The target is adenosylcobinamide amidohydrolase from Sulfolobaceae.

Target sequence: MIKKVLRYSLDKQYITLSSTLYPEGISYVDNIVLVIVDKNYCNTNPWTDIMQYVNENSVAFMTASEKFIFEKYDGKIKIFLSAGIGESGEDAGCTINIGVFLDFSLNINGLVDLVRTVTEAKCGALRDLSLPYTGTASDAVAVGSLAGNEYFSGPSTELGKRIAKIVREKIKELLT

Starting minibinder sequence: NDDDDDDDDGDESEAIEKLIQAIRKLIVIILRLIAAIASASPEDRLILEFRLQNAIRLFRYHVERLRERLREQ

This is the structural model for those sequences.
């Protein structure tokens, strides 16, 4: 059962690459939809539960966790996280959702590189907590930026280091 | 007269109206995307085509929801 639906405005459009239930592939995104379900939620076709809450510029995440944030950093970095691991001993409560939206001008390769950076930071956070896995079956990621030509955002870049630090620390905060 | 207060299906009529409004909005969006794709550079076309695909997914969803509600009355 759906318990709650939250919407966060990004205040501008980002070219966004995502593995979320909506949208597919790459699109323009200006709002985040968080669908919060109860821990008994069971649906083999979760798209039907998400689609009623999205518009054409939404990115949608689903979680059974009550632990989530949407925060802005450095005036240029918007980060959405929801995280729940071992909360009930049930798999439905175990998910880590990450949205990162940047006022930097990445190309599509830069967005792919940002997925790598964010995913490595998530894995690092779980390792720091001594968890025996690197994510859950239902994890989702969305990364967005302004249109541009910057090719790299990996963990060795200054931008990637900054993003990785924020994501790694905030995931640990949500999980503890 | 759309404000018949004796109708116990008032919430159902409002739900149907919301679906119709979503469908109408998506038709406009889809037509604009088709036009934009027709005049787009190759570089812009990739993103526009994904946006069109996602808008069509939303459109199909709302149409199916409308059909289901009309079968239920």
């Amino acid at each position: 059962m759906i318990k709650k639906v939250l919407r966060y405005s990004l205040d501008k459009q980002y070219i966004t690459l995502s593995s979320t239930l909506y949208p597919e592939g790459i699109s323009y995104v200006d709002n985040i939809v968080l669908v919060i379900v109860d821990k008994n939620y069971c649906n083999t076709n979760p798209w039907t539960d998400i689609m009623q809450y999205v518009n054409e510029n939404s990115v949608a995440f689903m979680t059974a966790s009550e632990k989530f944030i949407f925060e802005k950093y450095d005036g240029k970095i918007k980060i959405f996280l929801s995280a729940g691991i071992g909360e009930s001993g049930e798999d439905a409560g175990c998910t880590i959702n990450i949205g990162v939206f940047l006022d930097f001008s990445l190309n599509i390769n830069g967005l792919v590189d940002l997925v790598r950076t964010v995913t490595e930071a998530k894995c690092g956070a779980l390792r720091d907590l001594s968890l025996p896995y690197t994510g859950t079956a239902s994890d989702a990621v969305a990364v967005g930026s302004l249109a541009g030509n910057e090719y790299f955002s990996g963990p060795s870049t200054e931008l990637g280091k900054r993003i990785a630090k924020i994501v790694r620390e905030k995931i640990k905060e949500l999980l503890t | 007269n759309d404000d018949d207060d004796d109708d116990d299906d008032g919430d159902e009529s409002e739900a149907i109206e919301k679906l119709i409004q979503a469908i109408r909005k998506l038709i406009v969006i889809i037509l604009r995307l088709i036009a934009a794709i027709a005049s787009a550079s190759p570089e812009d076309r990739l993103i526009l085509e994904f946006r069109l695909q996602n808008a069509i997914r939303l459109f199909r969803y709302h149409v199916e929801r409308l059909r289901e509600r009309l079968r239920e009355q």

Every structure and binding effect described here is a prediction, and none has been measured.

## Leucine at position 50

F50, on the binder's second helix, rests against target E24, G25 and I26. Can F50→L keep a hydrophobic contact without the ring?

The result is a large predicted loss. The design has no reliable placement on the target, perhaps because leucine covers less of this surface than a flat ring does. The starting design remains the incumbent, the best so far.

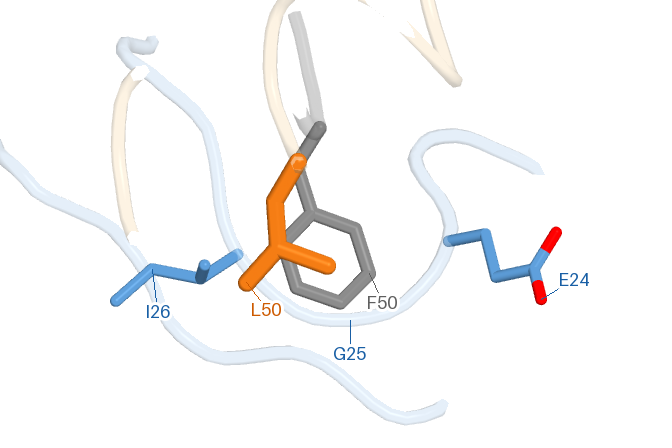
F50→L near target E24, G25 and I26, with the old side chain gray, the new one orange and target residues blue. Throughout, dashed lines are the polar contacts of just the one model drawn; the text counts only contacts that most of the models share.

## Positions 46 and 47

On the same helix, L46 grazes target I108, while I47 packs against target I15, I26 and Y28. What do L46→K and I47→Y do together?

They are predicted to impair binding severely, and no convincing complex forms. Tyrosine may crowd the target's strands, or lysine's charge may suit its hydrophobic neighbor poorly; the pair cannot tell us which.

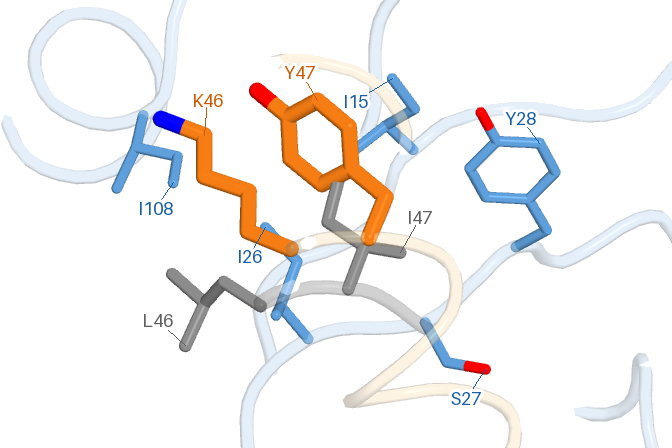
L46→K and I47→Y with target I15, I26, Y28 and I108.

## Alanine at position 58

Binder L58 lies against target Y22, M51, V54, N55 and E56. How much does trimming it with L58→A matter?

Predicted binding is about the same, so the incumbent stays. Alanine only brushes target M51, but binder I47 now reaches target S27, and binder R51 hydrogen-bonds to S27 and the Y28 backbone. These additions may offset the lost packing.

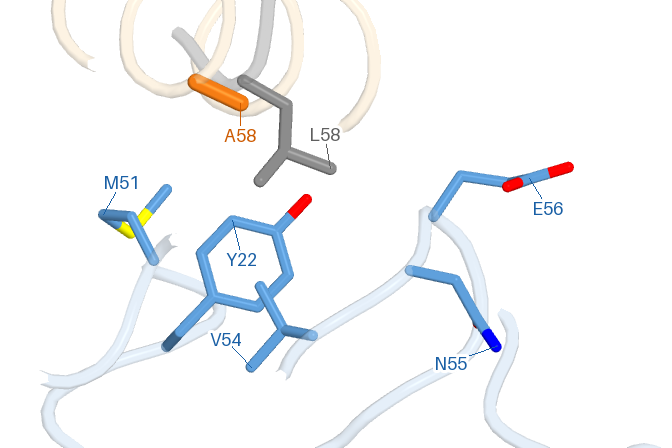
L58→A beside target Y22, M51, V54, N55 and E56.

## Positions 50 and 58

What if F50→T puts a small polar side chain over target E24 to I26, while L58→Y brings a ring to leucine's patch around target Y22 and M51?

The combination is expected to hurt badly, and its position on the target is uncertain. Losing the ring at 50 could be enough, as before, so tyrosine at 58 cannot be judged separately.

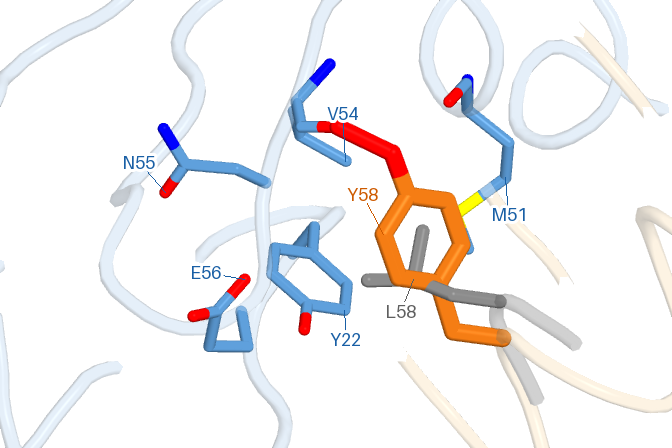
L58→Y among target Y22, M51, V54, N55 and E56.

## Positions 47 and 61

Binder I47 touches target I15, I26 and Y28. Binder Y61 lies along target T48, M51 and Q52, hydrogen-bonding to the T48 backbone. How do I47→V and Y61→F fare?

This design brings a predicted gain and becomes the incumbent. Both residues keep their packing partners, though the hydrogen bond disappears with the hydroxyl. The contacts do not explain the gain, and neither mutation can claim it alone.

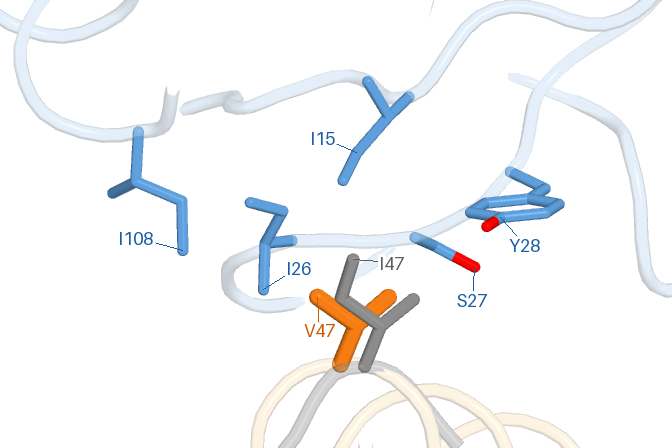
I47→V with target I15, I26, S27 and Y28.

## Arginine at position 25

K25, on the binder's first helix, has no lasting contact with the target. Does K25→R make a difference?

No real change is predicted, and lysine stays. Arginine does form a salt bridge with target E56, but such pairs often gain little when they compete with water.

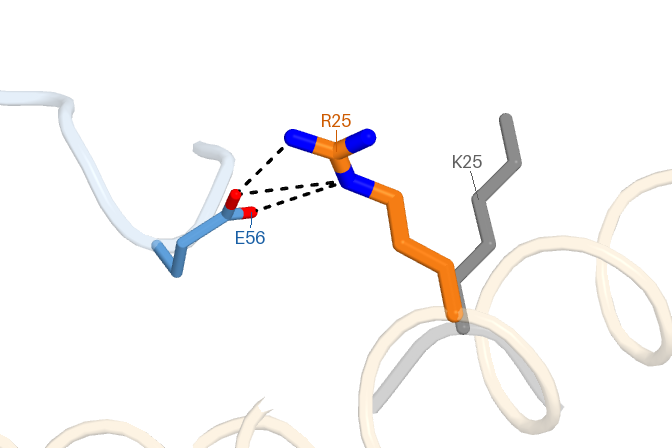
K25→R and target E56.

## Position 50 in a new background

Binder F50 still covers target E24, G25 and I26. Does F50→L behave differently alongside V47 and F61?

Again the predicted loss is large. This time the complex can be modelled, and leucine touches only I26, supporting the idea that this shallow stretch needs a broad ring.

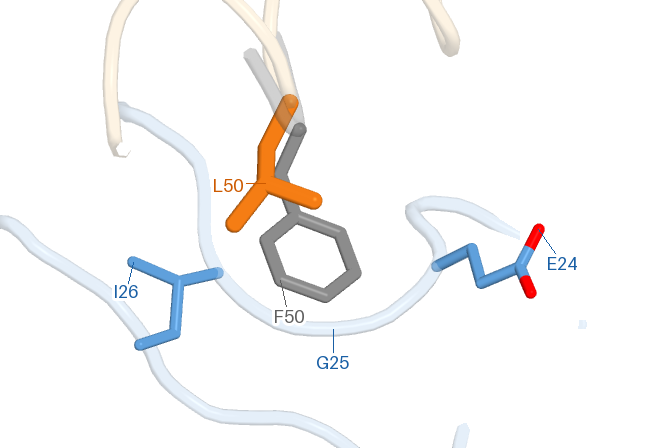
F50→L against target E24, G25 and I26.

## Positions 2 and 13

Neither D2, in the binder's opening loop, nor S13, on its first helix, steadily touches the target. What comes of D2→N with S13→A?

The pair is expected neither to help nor to hurt, and is dropped. Both new residues also stay off the interface, which probably explains why.

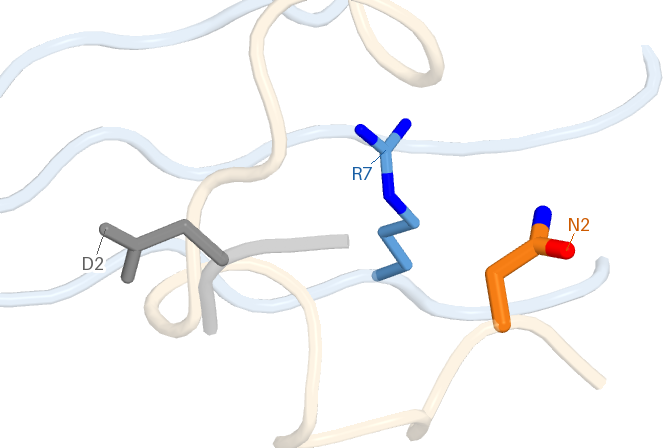
D2→N and target R7, with the old binder laid onto the new pose.

## Lysine at position 22

A22, on the binder's first helix, makes no regular target contact. What does the longer, charged side chain of A22→K do?

Predicted binding holds level, leaving the incumbent in place. Lysine just reaches target Q52, while binder V47 loses touch with target I15. Both shifts appear minor.

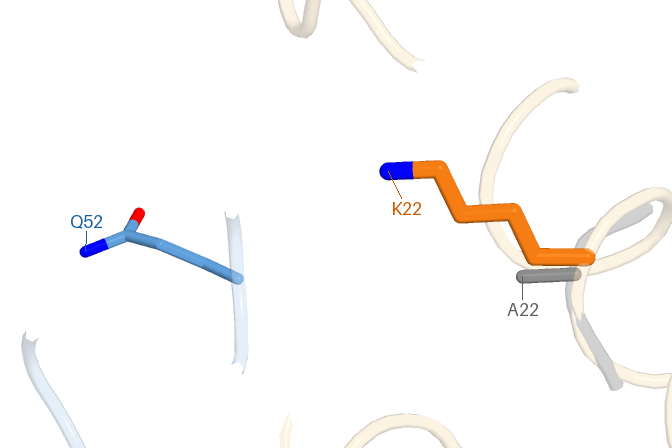
A22→K near target Q52.

## Positions 22 and 51

Binder R51 packs against target S27 and Y28. What happens when R51→K accompanies A22→K at the previously noncontacting position?

Together they are predicted to improve binding, and both are carried forward. Binder K51 packs against target Y28 and E56 and hydrogen-bonds to N57, while K22 still skims Q52. Binder D44 gains a hydrogen bond to target Y28, L48 settles against that ring, and V47 reaches S27. Since A22→K alone was neutral, R51→K probably drives the gain, perhaps by letting the helix sit closer.

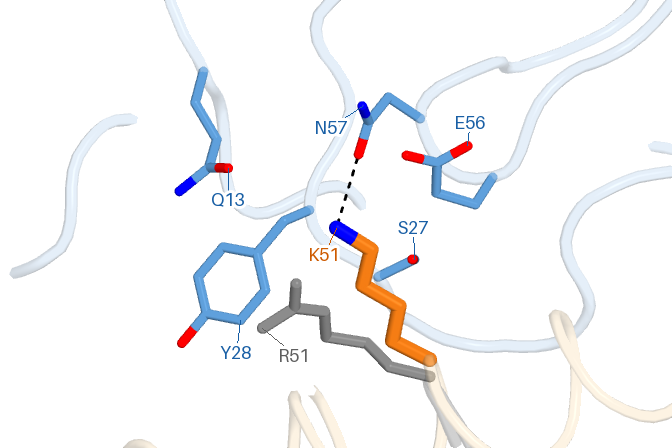
R51→K with target S27, Y28, E56 and N57.

## Histidine at position 51

Binder K51 spans target Y28, E56 and N57. How does a compact polar ring compare, in K51→H?

It is expected to help, giving a new incumbent. Histidine packs against target Y28 and hydrogen-bonds to its backbone and to S27. Binder N54 also bonds to S27, and L58 picks up target Y22, although D44 loses its bond to Y28 and F50 leaves G25. A short, fairly rigid side chain seems to suit this strand better than lysine or arginine.

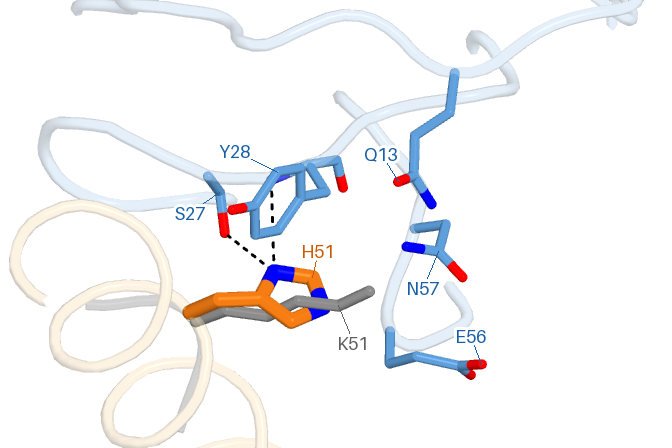
K51→H beside target S27, Y28, E56 and N57.

## Tyrosine at position 57

Binder R57 lies against target E24 and forms a salt bridge with it. Can R57→Y serve instead?

A large predicted loss follows, so arginine stays. Tyrosine packs against target M51 and abandons E24. Unlike the salt bridge offered at position 25, this charge pairing appears important.

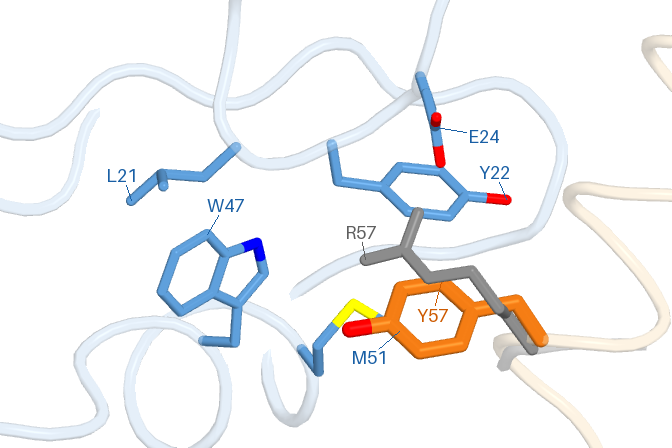
R57→Y near target Y22, E24 and M51.

## Leucine at position 61

Binder F61 covers T48, M51 and Q52 on a target helix. What is the effect of F61→L?

The mutation is predicted to impair binding and is not kept. Leucine retains only M51, and a new hydrogen bond from binder R65 to the target's T48 backbone does not compensate. An aromatic ring probably spans this helix better.

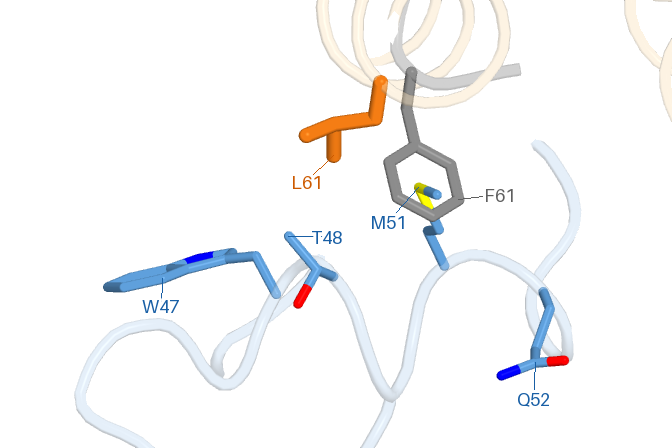
F61→L with target T48, M51 and Q52.

## Positions 54 and 58

Binder N54 packs against target Y22 and P23 and hydrogen-bonds to Y22, S27 and the E24 backbone. Binder L58 touches target Y22, M51, V54 and N55. How do N54→V and L58→M change things?

They are expected to hurt greatly, and no dependable binding arrangement emerges. Valine cannot make asparagine's side-chain hydrogen bonds, a plausible cause, though methionine may contribute.

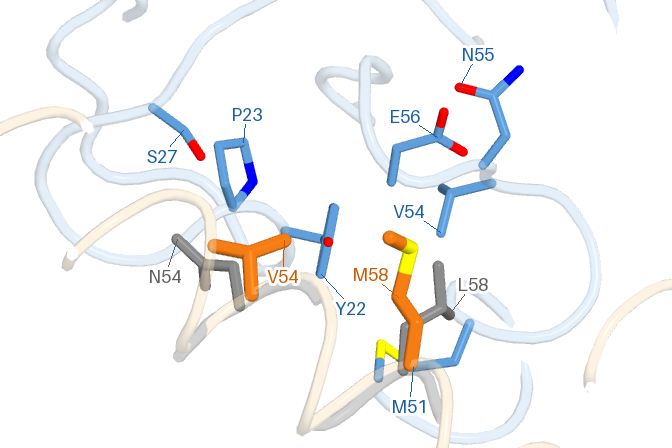
N54→V and L58→M, laid onto the earlier pose, with target Y22, P23, S27 and M51.

## Positions 48 and 65

Binder L48 leans on target Y28, and binder R65 lightly touches target Q52. Where do L48→S and R65→Y lead?

The predicted loss is large. Neither new residue holds a target contact, and the binder shifts: its N54 loses the bond to target S27, and its L58 leaves target Y22 and V54. One or both original residues may help steady the helix.

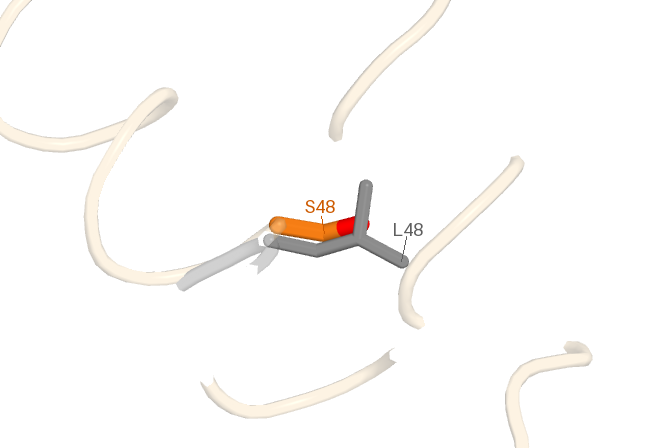
L48→S, with the old binder laid onto the new pose and no target residue close enough to draw.

## Positions 29 and 54

I29, on the binder's first helix, packs against target E56, while binder N54 bonds to the target's Y22 to E24 loop and S27. What about I29→M with N54→D?

This pair is predicted to impair binding sharply, leaving no credible docked structure. Aspartate lacks asparagine's side-chain hydrogen-bond donor and brings negative charge near target E24. That is a likely cause, although I29→M is not tested alone.

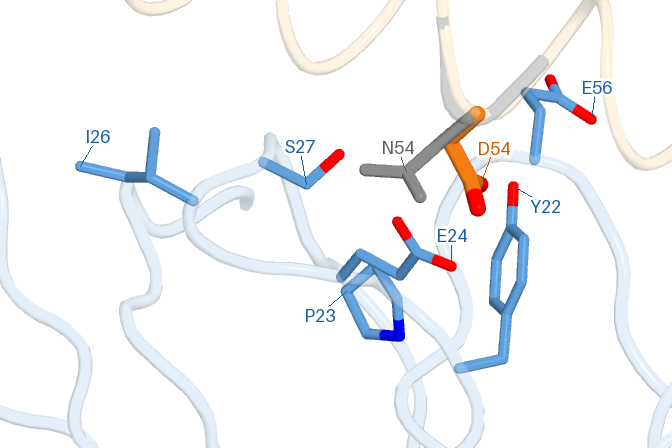
I29→M and N54→D shown through a close-up of N54→D, laid onto the earlier pose, with target Y22, P23, E24 and S27.

## What the predictions favor

The best design carries A22→K, I47→V, R51→H and Y61→F, a large predicted gain over the start.

Final sequence: NDDDDDDDDGDESEAIEKLIQKIRKLIVIILRLIAAIASASPEDRLVLEFHLQNAIRLFRFHVERLRERLREQ

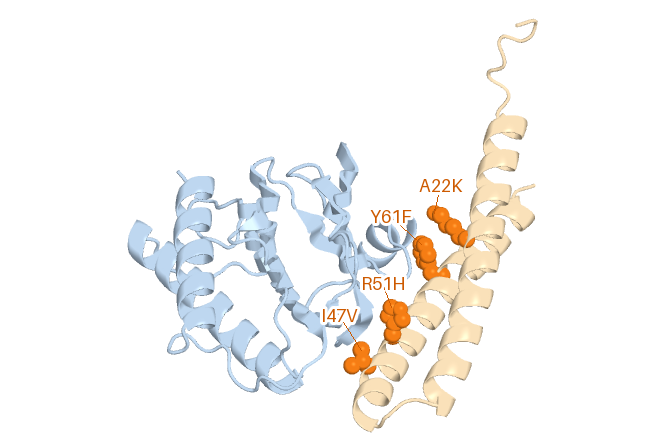
The final complex, with the target pale blue, the binder pale orange and the changed side chains as orange spheres.

The binder's second helix carries most of the interface. Against the target's strands, the predictions favor a small branched hydrophobe at 47, phenylalanine at 50 over I26, and histidine at 51 bonding to S27 and Y28. At the target's Y22 to E24 loop, they favor a neutral hydrogen-bonding amide at 54 and arginine at 57 paired with E24. Along the target's T48 to Q52 helix, they favor an aromatic ring at 61. Leucine at 58 touches a broad patch, yet alanine is tolerated in the starting design.

The clearest things to avoid are leucine at 50 or 61 and tyrosine at 57. Tyrosine at 47, serine at 48, and valine or aspartate at 54 are also suspect, though each appears only with another mutation. Changes at binder positions 2, 13, 22 and 25 offer little predicted benefit by themselves.